# A minibinder against a probable prefoldin subunit 6

## The starting design and how it sat

The starting design was a 75-residue minibinder with two strands and two helices, set against a probable prefoldin subunit 6 from Spirurina. Every structure and outcome here was computed, and none was measured in an assay.

Target sequence: MIMNNFVDRERNMVNRQQLEGQLTENNLVKTELDLLDDDATVYKLIGPVLVKQDLTEARQNVDKRIDYINTEIKRLEETMADAVKKQEEQKELLIKMQNSMKEMMSSTHK

Starting binder sequence: GKPKYYALYFDERGENLPLAPYTDEEHELLMRLTRRVLRVVKASGGRMIPEVIAAKRAFNEAFRRVAARVAAERQ

Structure prediction before any mutation:
Amino acid sequence: MIMNNFVDRERNMVNRQQLEGQLTENNLVKTELDLLDDDATVYKLIGPVLVKQDLTEARQNVDKRIDYINTEIKRLEETMADAVKKQEEQKELLIKMQNSMKEMMSSTHK
Amino acid sequence: GKPKYYALYFDERGENLPLAPYTDEEHELLMRLTRRVLRVVKASGGRMIPEVIAAKRAFNEAFRRVAARVAAERQ
């Protein structure tokens, strides 16, 4: 109902802020990777182990991560926009129903 | 000495820590613990026995300490 829509909107806003924080962190990582000398050694954490990562692949992986986060932010923005639209439609329907009942009650009691 | 190694990491939910430079000593520790995890997991056939659990815990504890030290230095 309307209360559930407010809770969903607050949850979506928090999720968006978390994704934007991740985007900022990944952009910082991209900047640091771009500044590394060619002989720098980069490792990737996979579970409880470190695996050597080719620097070119590391840069590509961060770029893919950034693209993924941007896509998820866009999907979340679309979900939030759809929820607002449906809430307005429900509001308009409720107003029409209230007006119809008001007219019916006025006609009955005249 | 100056840090020569960097860690880039992601979990399955996409949460990551920033690229973290760390020391030769920290690298040697983390790689020793990595080799232990791989050895014990292979020997156990992927079974979750106490030795596997201990190896993974030891790595995670060491990695957390390195990450905390790096984070403190970046401030």

The binder's first strand paired with the target's strand through backbone hydrogen bonds to T41, Y43 and L45. Its helices gathered around the target's L45, P48, V49 and L50, while its second strand lay against the target helix bearing V29, E32 and L33. Each candidate made substitutions in the binder and was compared with the current lead, initially this design.

## The binder's helices and the target's turn

We began with F59→L, in the second helix, where the phenylalanine packed against the target's L45, P48, V49 and L50. The modelled interface deteriorated, and the candidate had no reliable pose. Leucine is also hydrophobic, but probably too small to span that patch.

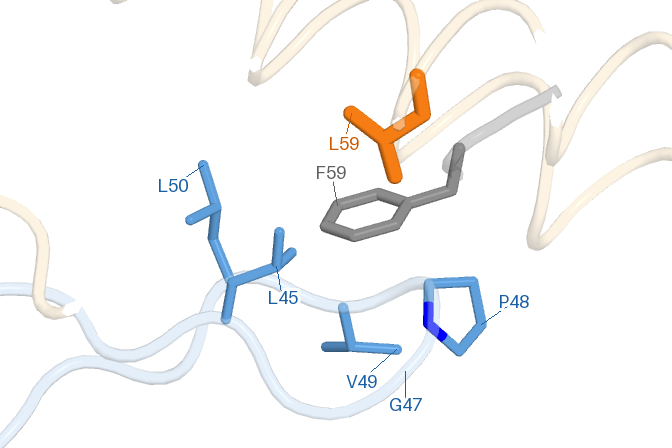
F59→L beside target L45, P48, V49 and L50, with the old side chain gray, the new one orange and target residues blue. Here and below, any dashes link polar atoms that lie close in one sampled model; the description keeps to bonds found in a majority of the models.

One turn along came F63→T, replacing a ring that rested on the target's L45. The modelled interface deteriorated here too, leaving the binder's placement uncertain. A short, polar threonine would plausibly leave that leucine poorly covered.

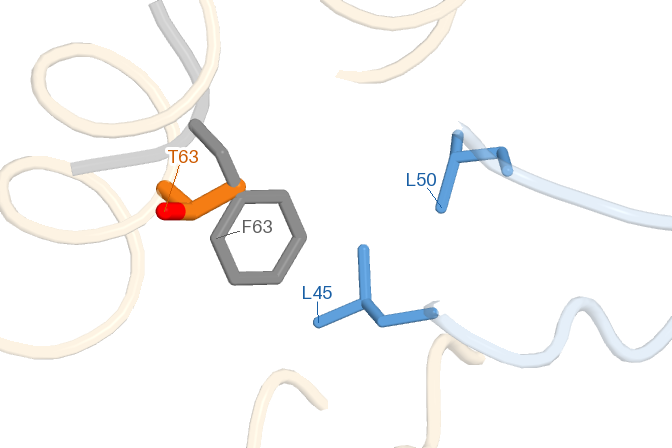
F63→T with target L45 and L50.

Next was L30→V + R74→D. The binder's L30, in the first helix, touched the target's L50, and R74, in the second, formed a salt bridge with the target's E32. Together they made the modelled interface deteriorate, and no dependable pose emerged. Valine has less reach and aspartate could repel E32, so either might have been responsible.

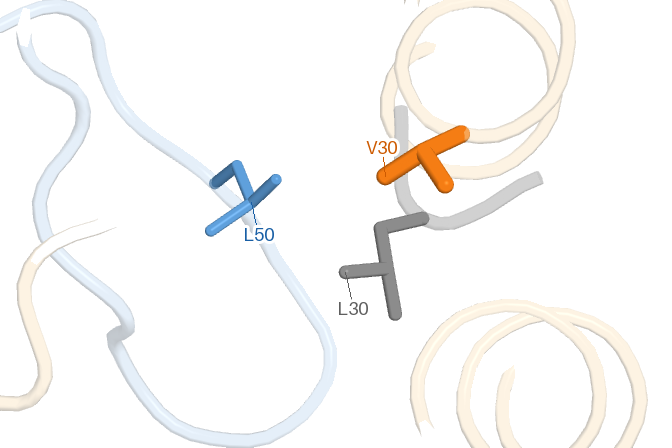
L30→V with target L50.

F59→H + F63→L exchanged both phenylalanines that shared the target's L45. The modelled interface deteriorated sharply, and the binder could not be placed with confidence. A polar histidine and a smaller leucine likely made a poor cover for this hydrophobic surface, though their effects could not be separated.

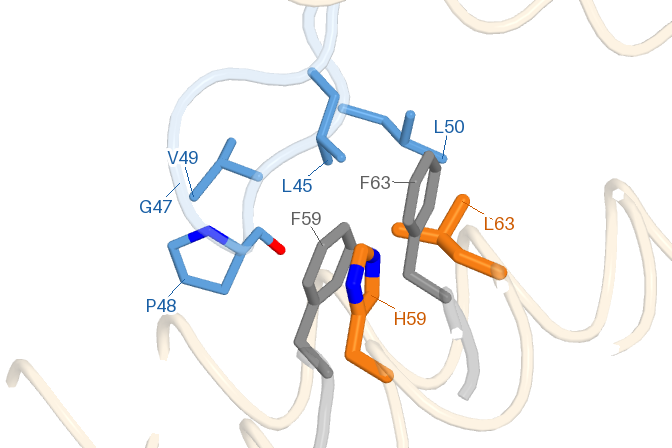
F59→H + F63→L with target L45, P48, V49 and L50.

In the first helix, T34→V replaced a threonine that touched the target's V49 and hydrogen-bonded to the backbone of its L50. The result was a large deterioration in the modelled interface, with no trustworthy pose. Valine has nearly threonine's shape but lacks its hydroxyl, which points to the hydrogen bond as the important loss.

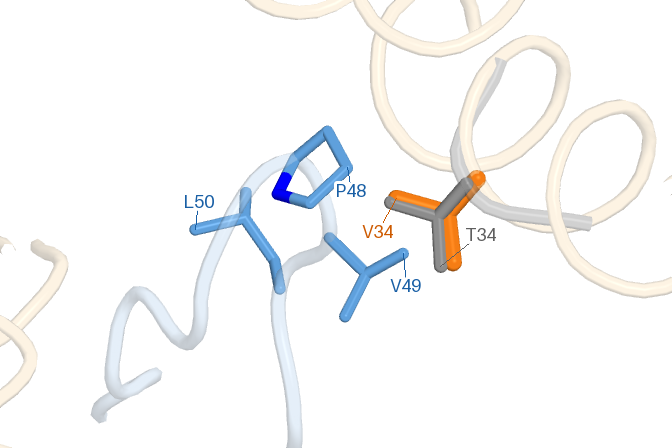
T34→V laid onto the earlier design's pose, with target P48, V49 and L50.

E15→L + F59→V combined a loop glutamate that grazed the target's R65 with the phenylalanine over the turn. The modelled interface deteriorated, and the pose was again unresolved. Shrinking position 59 was the likelier cause, given the leucine result, but the loop substitution may have contributed. The starting design remained the current lead.

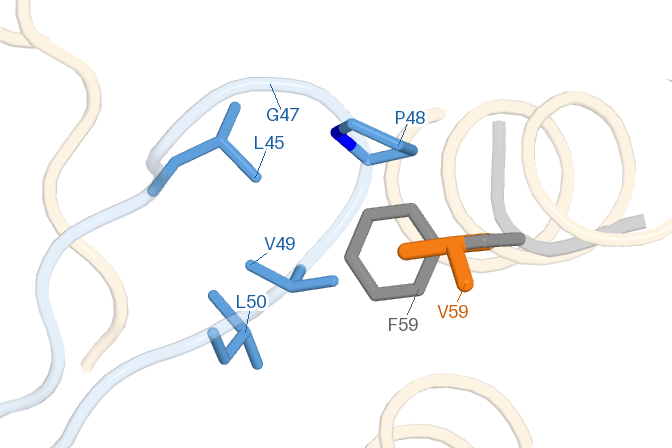
F59→V laid onto the earlier design's pose, with target L45, P48, V49 and L50.

## The binder's first strand

A7→M lengthened a residue that only brushed the target's Y43. The modelled interface improved, and this candidate became the current lead. Methionine reached the target's L50, perhaps filling space that alanine left open. Elsewhere, the binder's Y6 gained the target's A40, its E15 gained Q22, and its F10 moved from R65 to K44.

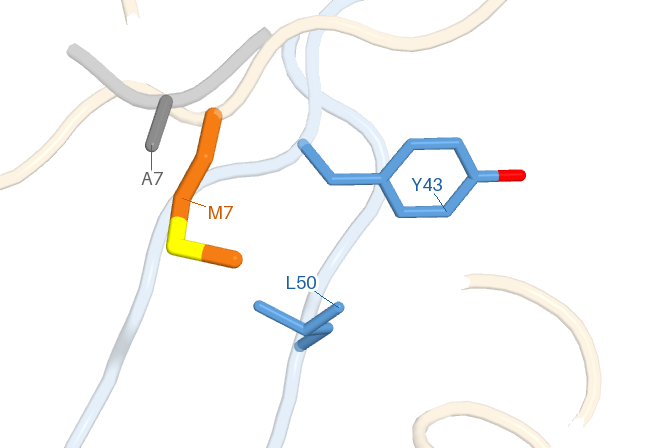
A7→M with target Y43 and L50.

Then came K4→F + Y6→L. The binder's K4, just before the strand, made a backbone hydrogen bond with the target's T41. Y6 paired with the target's T41 and Y43 and packed on its L36 and A40. The modelled interface deteriorated severely, and no convincing pose remained. Backbone bonds need no particular side chain, so lost tyrosine packing or a poorly accommodated phenylalanine may have unsettled the pairing.

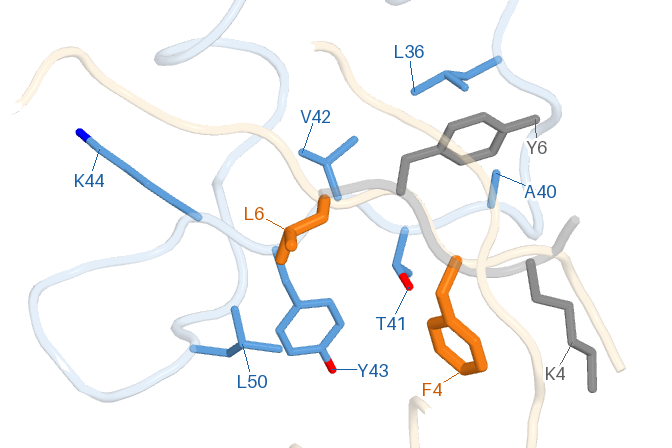
K4→F + Y6→L laid onto the earlier design's pose, with target L36, A40, T41, Y43 and their neighbours.

## The second strand, the loop and the helices

P18→K + H27→F changed a second-strand proline lying against the target's E25 and a first-helix histidine lying against its Y43. The modelled interface was about the same, and neither substitution was kept. Lysine formed a salt bridge with E25, and phenylalanine still packed on Y43. The binder's E15 lost a salt bridge to the target's R65 and its N16 lost a hydrogen bond to N26, so gains and losses may have cancelled.

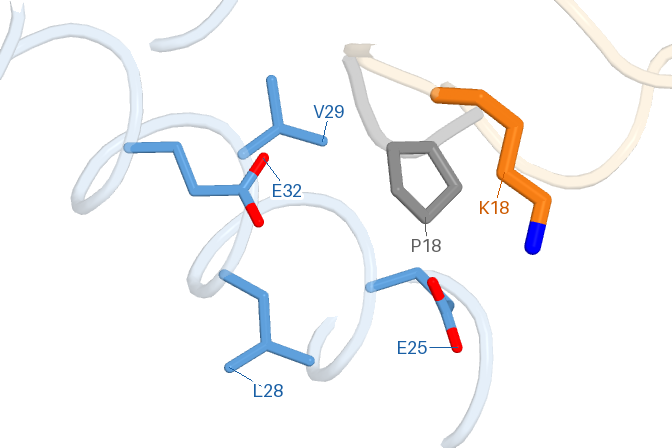
P18→K with target E25, L28, V29 and E32.

V40→A trimmed a first-helix residue that had no persistent contact with the target. This left the modelled interface essentially unchanged, and the current lead stood. Alanine made no steady contact either, as expected for a position away from the interface.

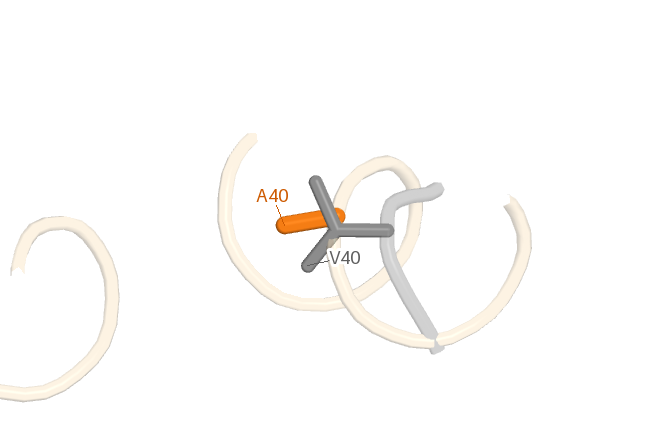
V40→A, with no target residue near enough to be drawn.

P18→K + L19→M altered neighbours on the second strand. The proline touched the target's E25, while the leucine packed on its E32 and L33 and made a backbone hydrogen bond to E32. The modelled interface improved greatly, and both substitutions entered the current lead.

Lysine again bridged to E25. Methionine lacked the backbone bond but spread across the target's V29, E32, L33 and L36, and the binder's L8 picked up V42 and K44. A long, flexible side chain seems well suited to that helical face. Since the lysine had brought no net gain in its earlier pairing, methionine was the likelier contributor, although it was never tested alone.

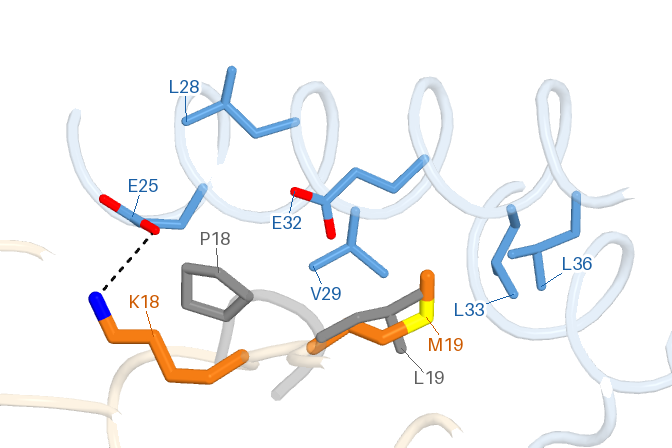
P18→K + L19→M with target E25, V29, E32, L33 and L36.

F10→Y added a hydroxyl to a first-strand ring that packed on the target's R65. The modelled interface held about level, so phenylalanine stayed. Tyrosine only skimmed R65, while the binder's K2 gained contact with the target's D37. The hydroxyl apparently offered no net advantage.

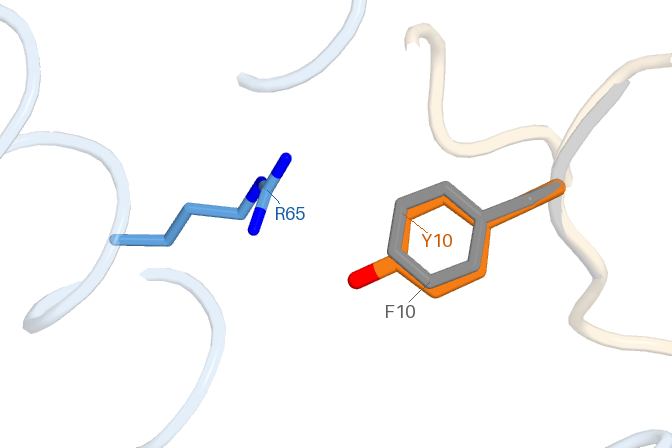
F10→Y with target R65.

E15→R reversed the charge of the loop residue, which by now lightly touched the target's Q22 and R65. No real change in the modelled interface followed, and the substitution was dropped. Arginine made only glancing contacts with the target's Q18, Q22 and R65, probably too loose for charge to matter much.

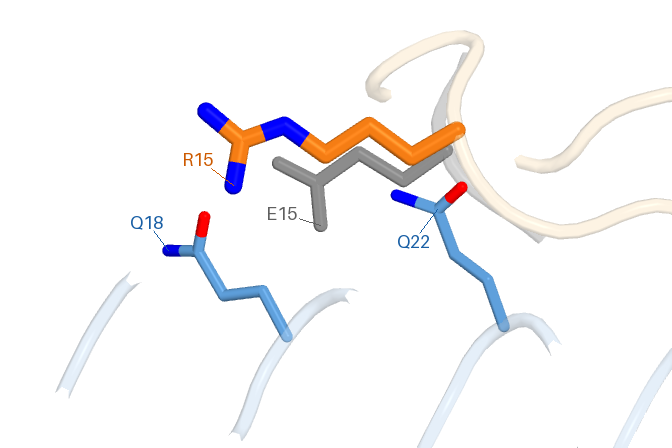
E15→R with target Q18 and Q22.

E15→V + F59→L paired that lightly engaged glutamate with the ring covering the target's L45, P48, V49 and L50. The modelled interface deteriorated steeply. Valine packed on the target's Q22, but leucine retained only P48. The binder's first helix also loosened: M31 lost the target's L50, T34 lost its hydrogen bond, and V37 lost V49. This suggests that F59 helped seat both helices, in keeping with the earlier result for F59→L alone, though valine's share was unknown.

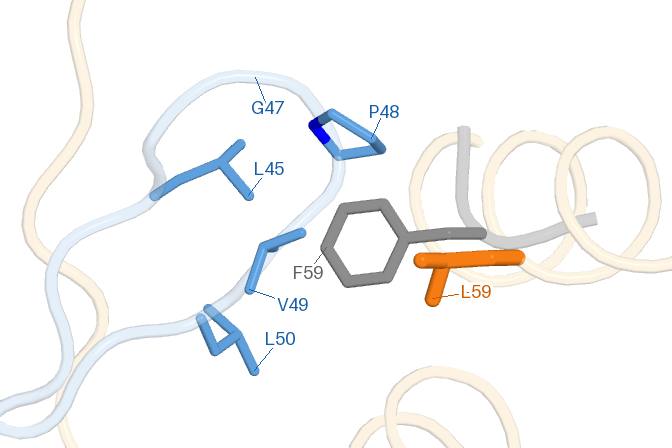
F59→L with target L45, P48, V49 and L50.

M7→A + L17→Y restored the original alanine where methionine now only brushed the target's Y43, and enlarged a second-strand leucine that touched its V29. With this pair the modelled interface improved, and both were carried forward.

Alanine also just brushed Y43. Tyrosine kept V29, added the target's N61, V62 and R65, and made a backbone hydrogen bond to N26. The binder's L8 shifted from the target's V42 and K44 to A58 and V62. A large ring bridging two target helices is a plausible explanation, although the pair did not isolate it. Methionine at position 7 had already lost its L50 contact and may have become dispensable.

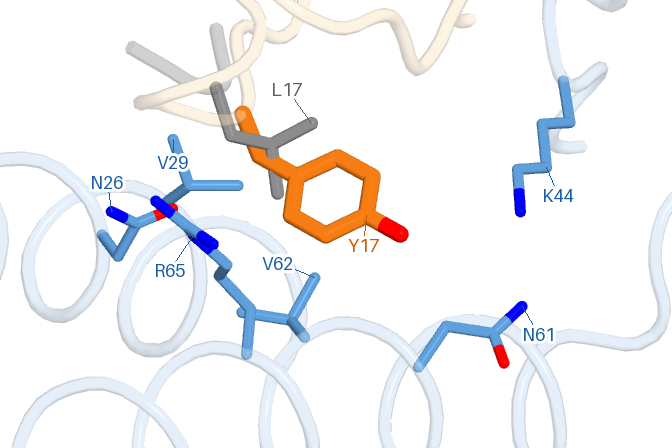
L17→Y with target N26, V29, N61, V62 and R65.

N60→D put a negative charge on a second-helix residue that grazed the target's G47 and P48. The modelled interface stayed much as it was, and asparagine was retained. Aspartate only skimmed P48, likely too peripheral a contact to matter.

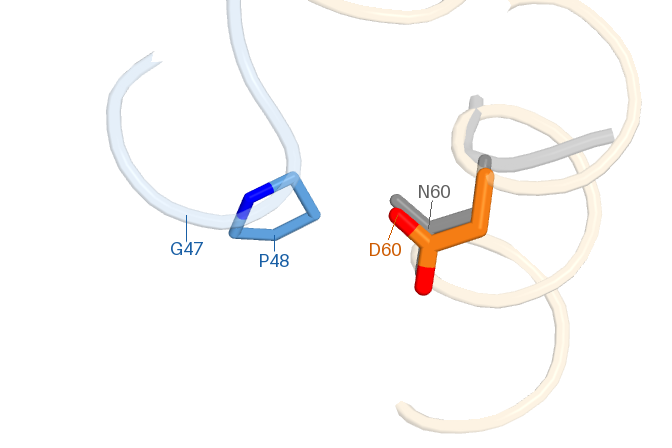
N60→D with target G47 and P48.

## The whole interface

The best design overall differed from the start by L17→Y + P18→K + L19→M, all in the second strand. Its modelled interface was confidently predicted and greatly improved over the original.

Final binder sequence: GKPKYYALYFDERGENYKMAPYTDEEHELLMRLTRRVLRVVKASGGRMIPEVIAAKRAFNEAFRRVAARVAAERQ

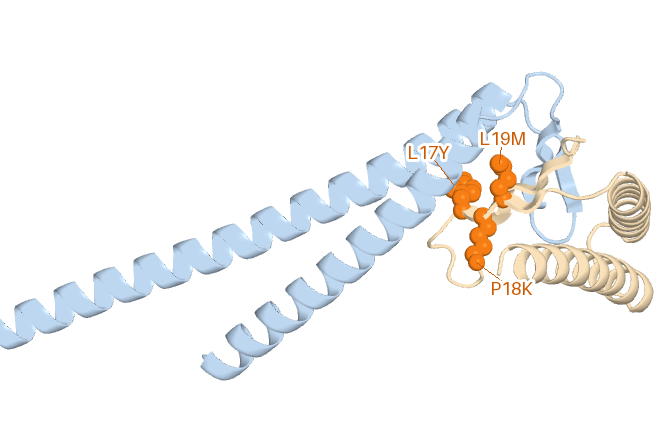
The final complex, with the target pale blue, the binder pale orange and the side chains that differ from the start shown as orange spheres.

The predictions favored a binder that pairs its backbone with the target's T41, Y43 and L45, with the binder's Y6 covering L36 and A40. Around the target's L45, P48, V49 and L50, they favored phenylalanines at binder positions 59 and 63 and a threonine at 34 that can hydrogen-bond to the backbone. Every candidate with a smaller or more polar residue at 59 or 63 deteriorated, as did the one lacking that hydroxyl. The binder's K4, Y6, L30 and R74 also looked safer left alone, though they were changed only in pairs.

Along the target's helices, the favored designs offered a large aromatic at binder position 17, reaching V29, N61, V62 and R65, and a long, flexible hydrophobic residue at 19, reaching L33 and L36. Lysine at 18 accompanied them, but its salt bridge was not among the final design's contacts. The single substitutions tried at binder positions 10, 15, 40 and 60 made little difference. Overall, the predictions favored wider packing on the target's helices, while avoiding any loss of the aromatic cover and hydrogen bond at its turn.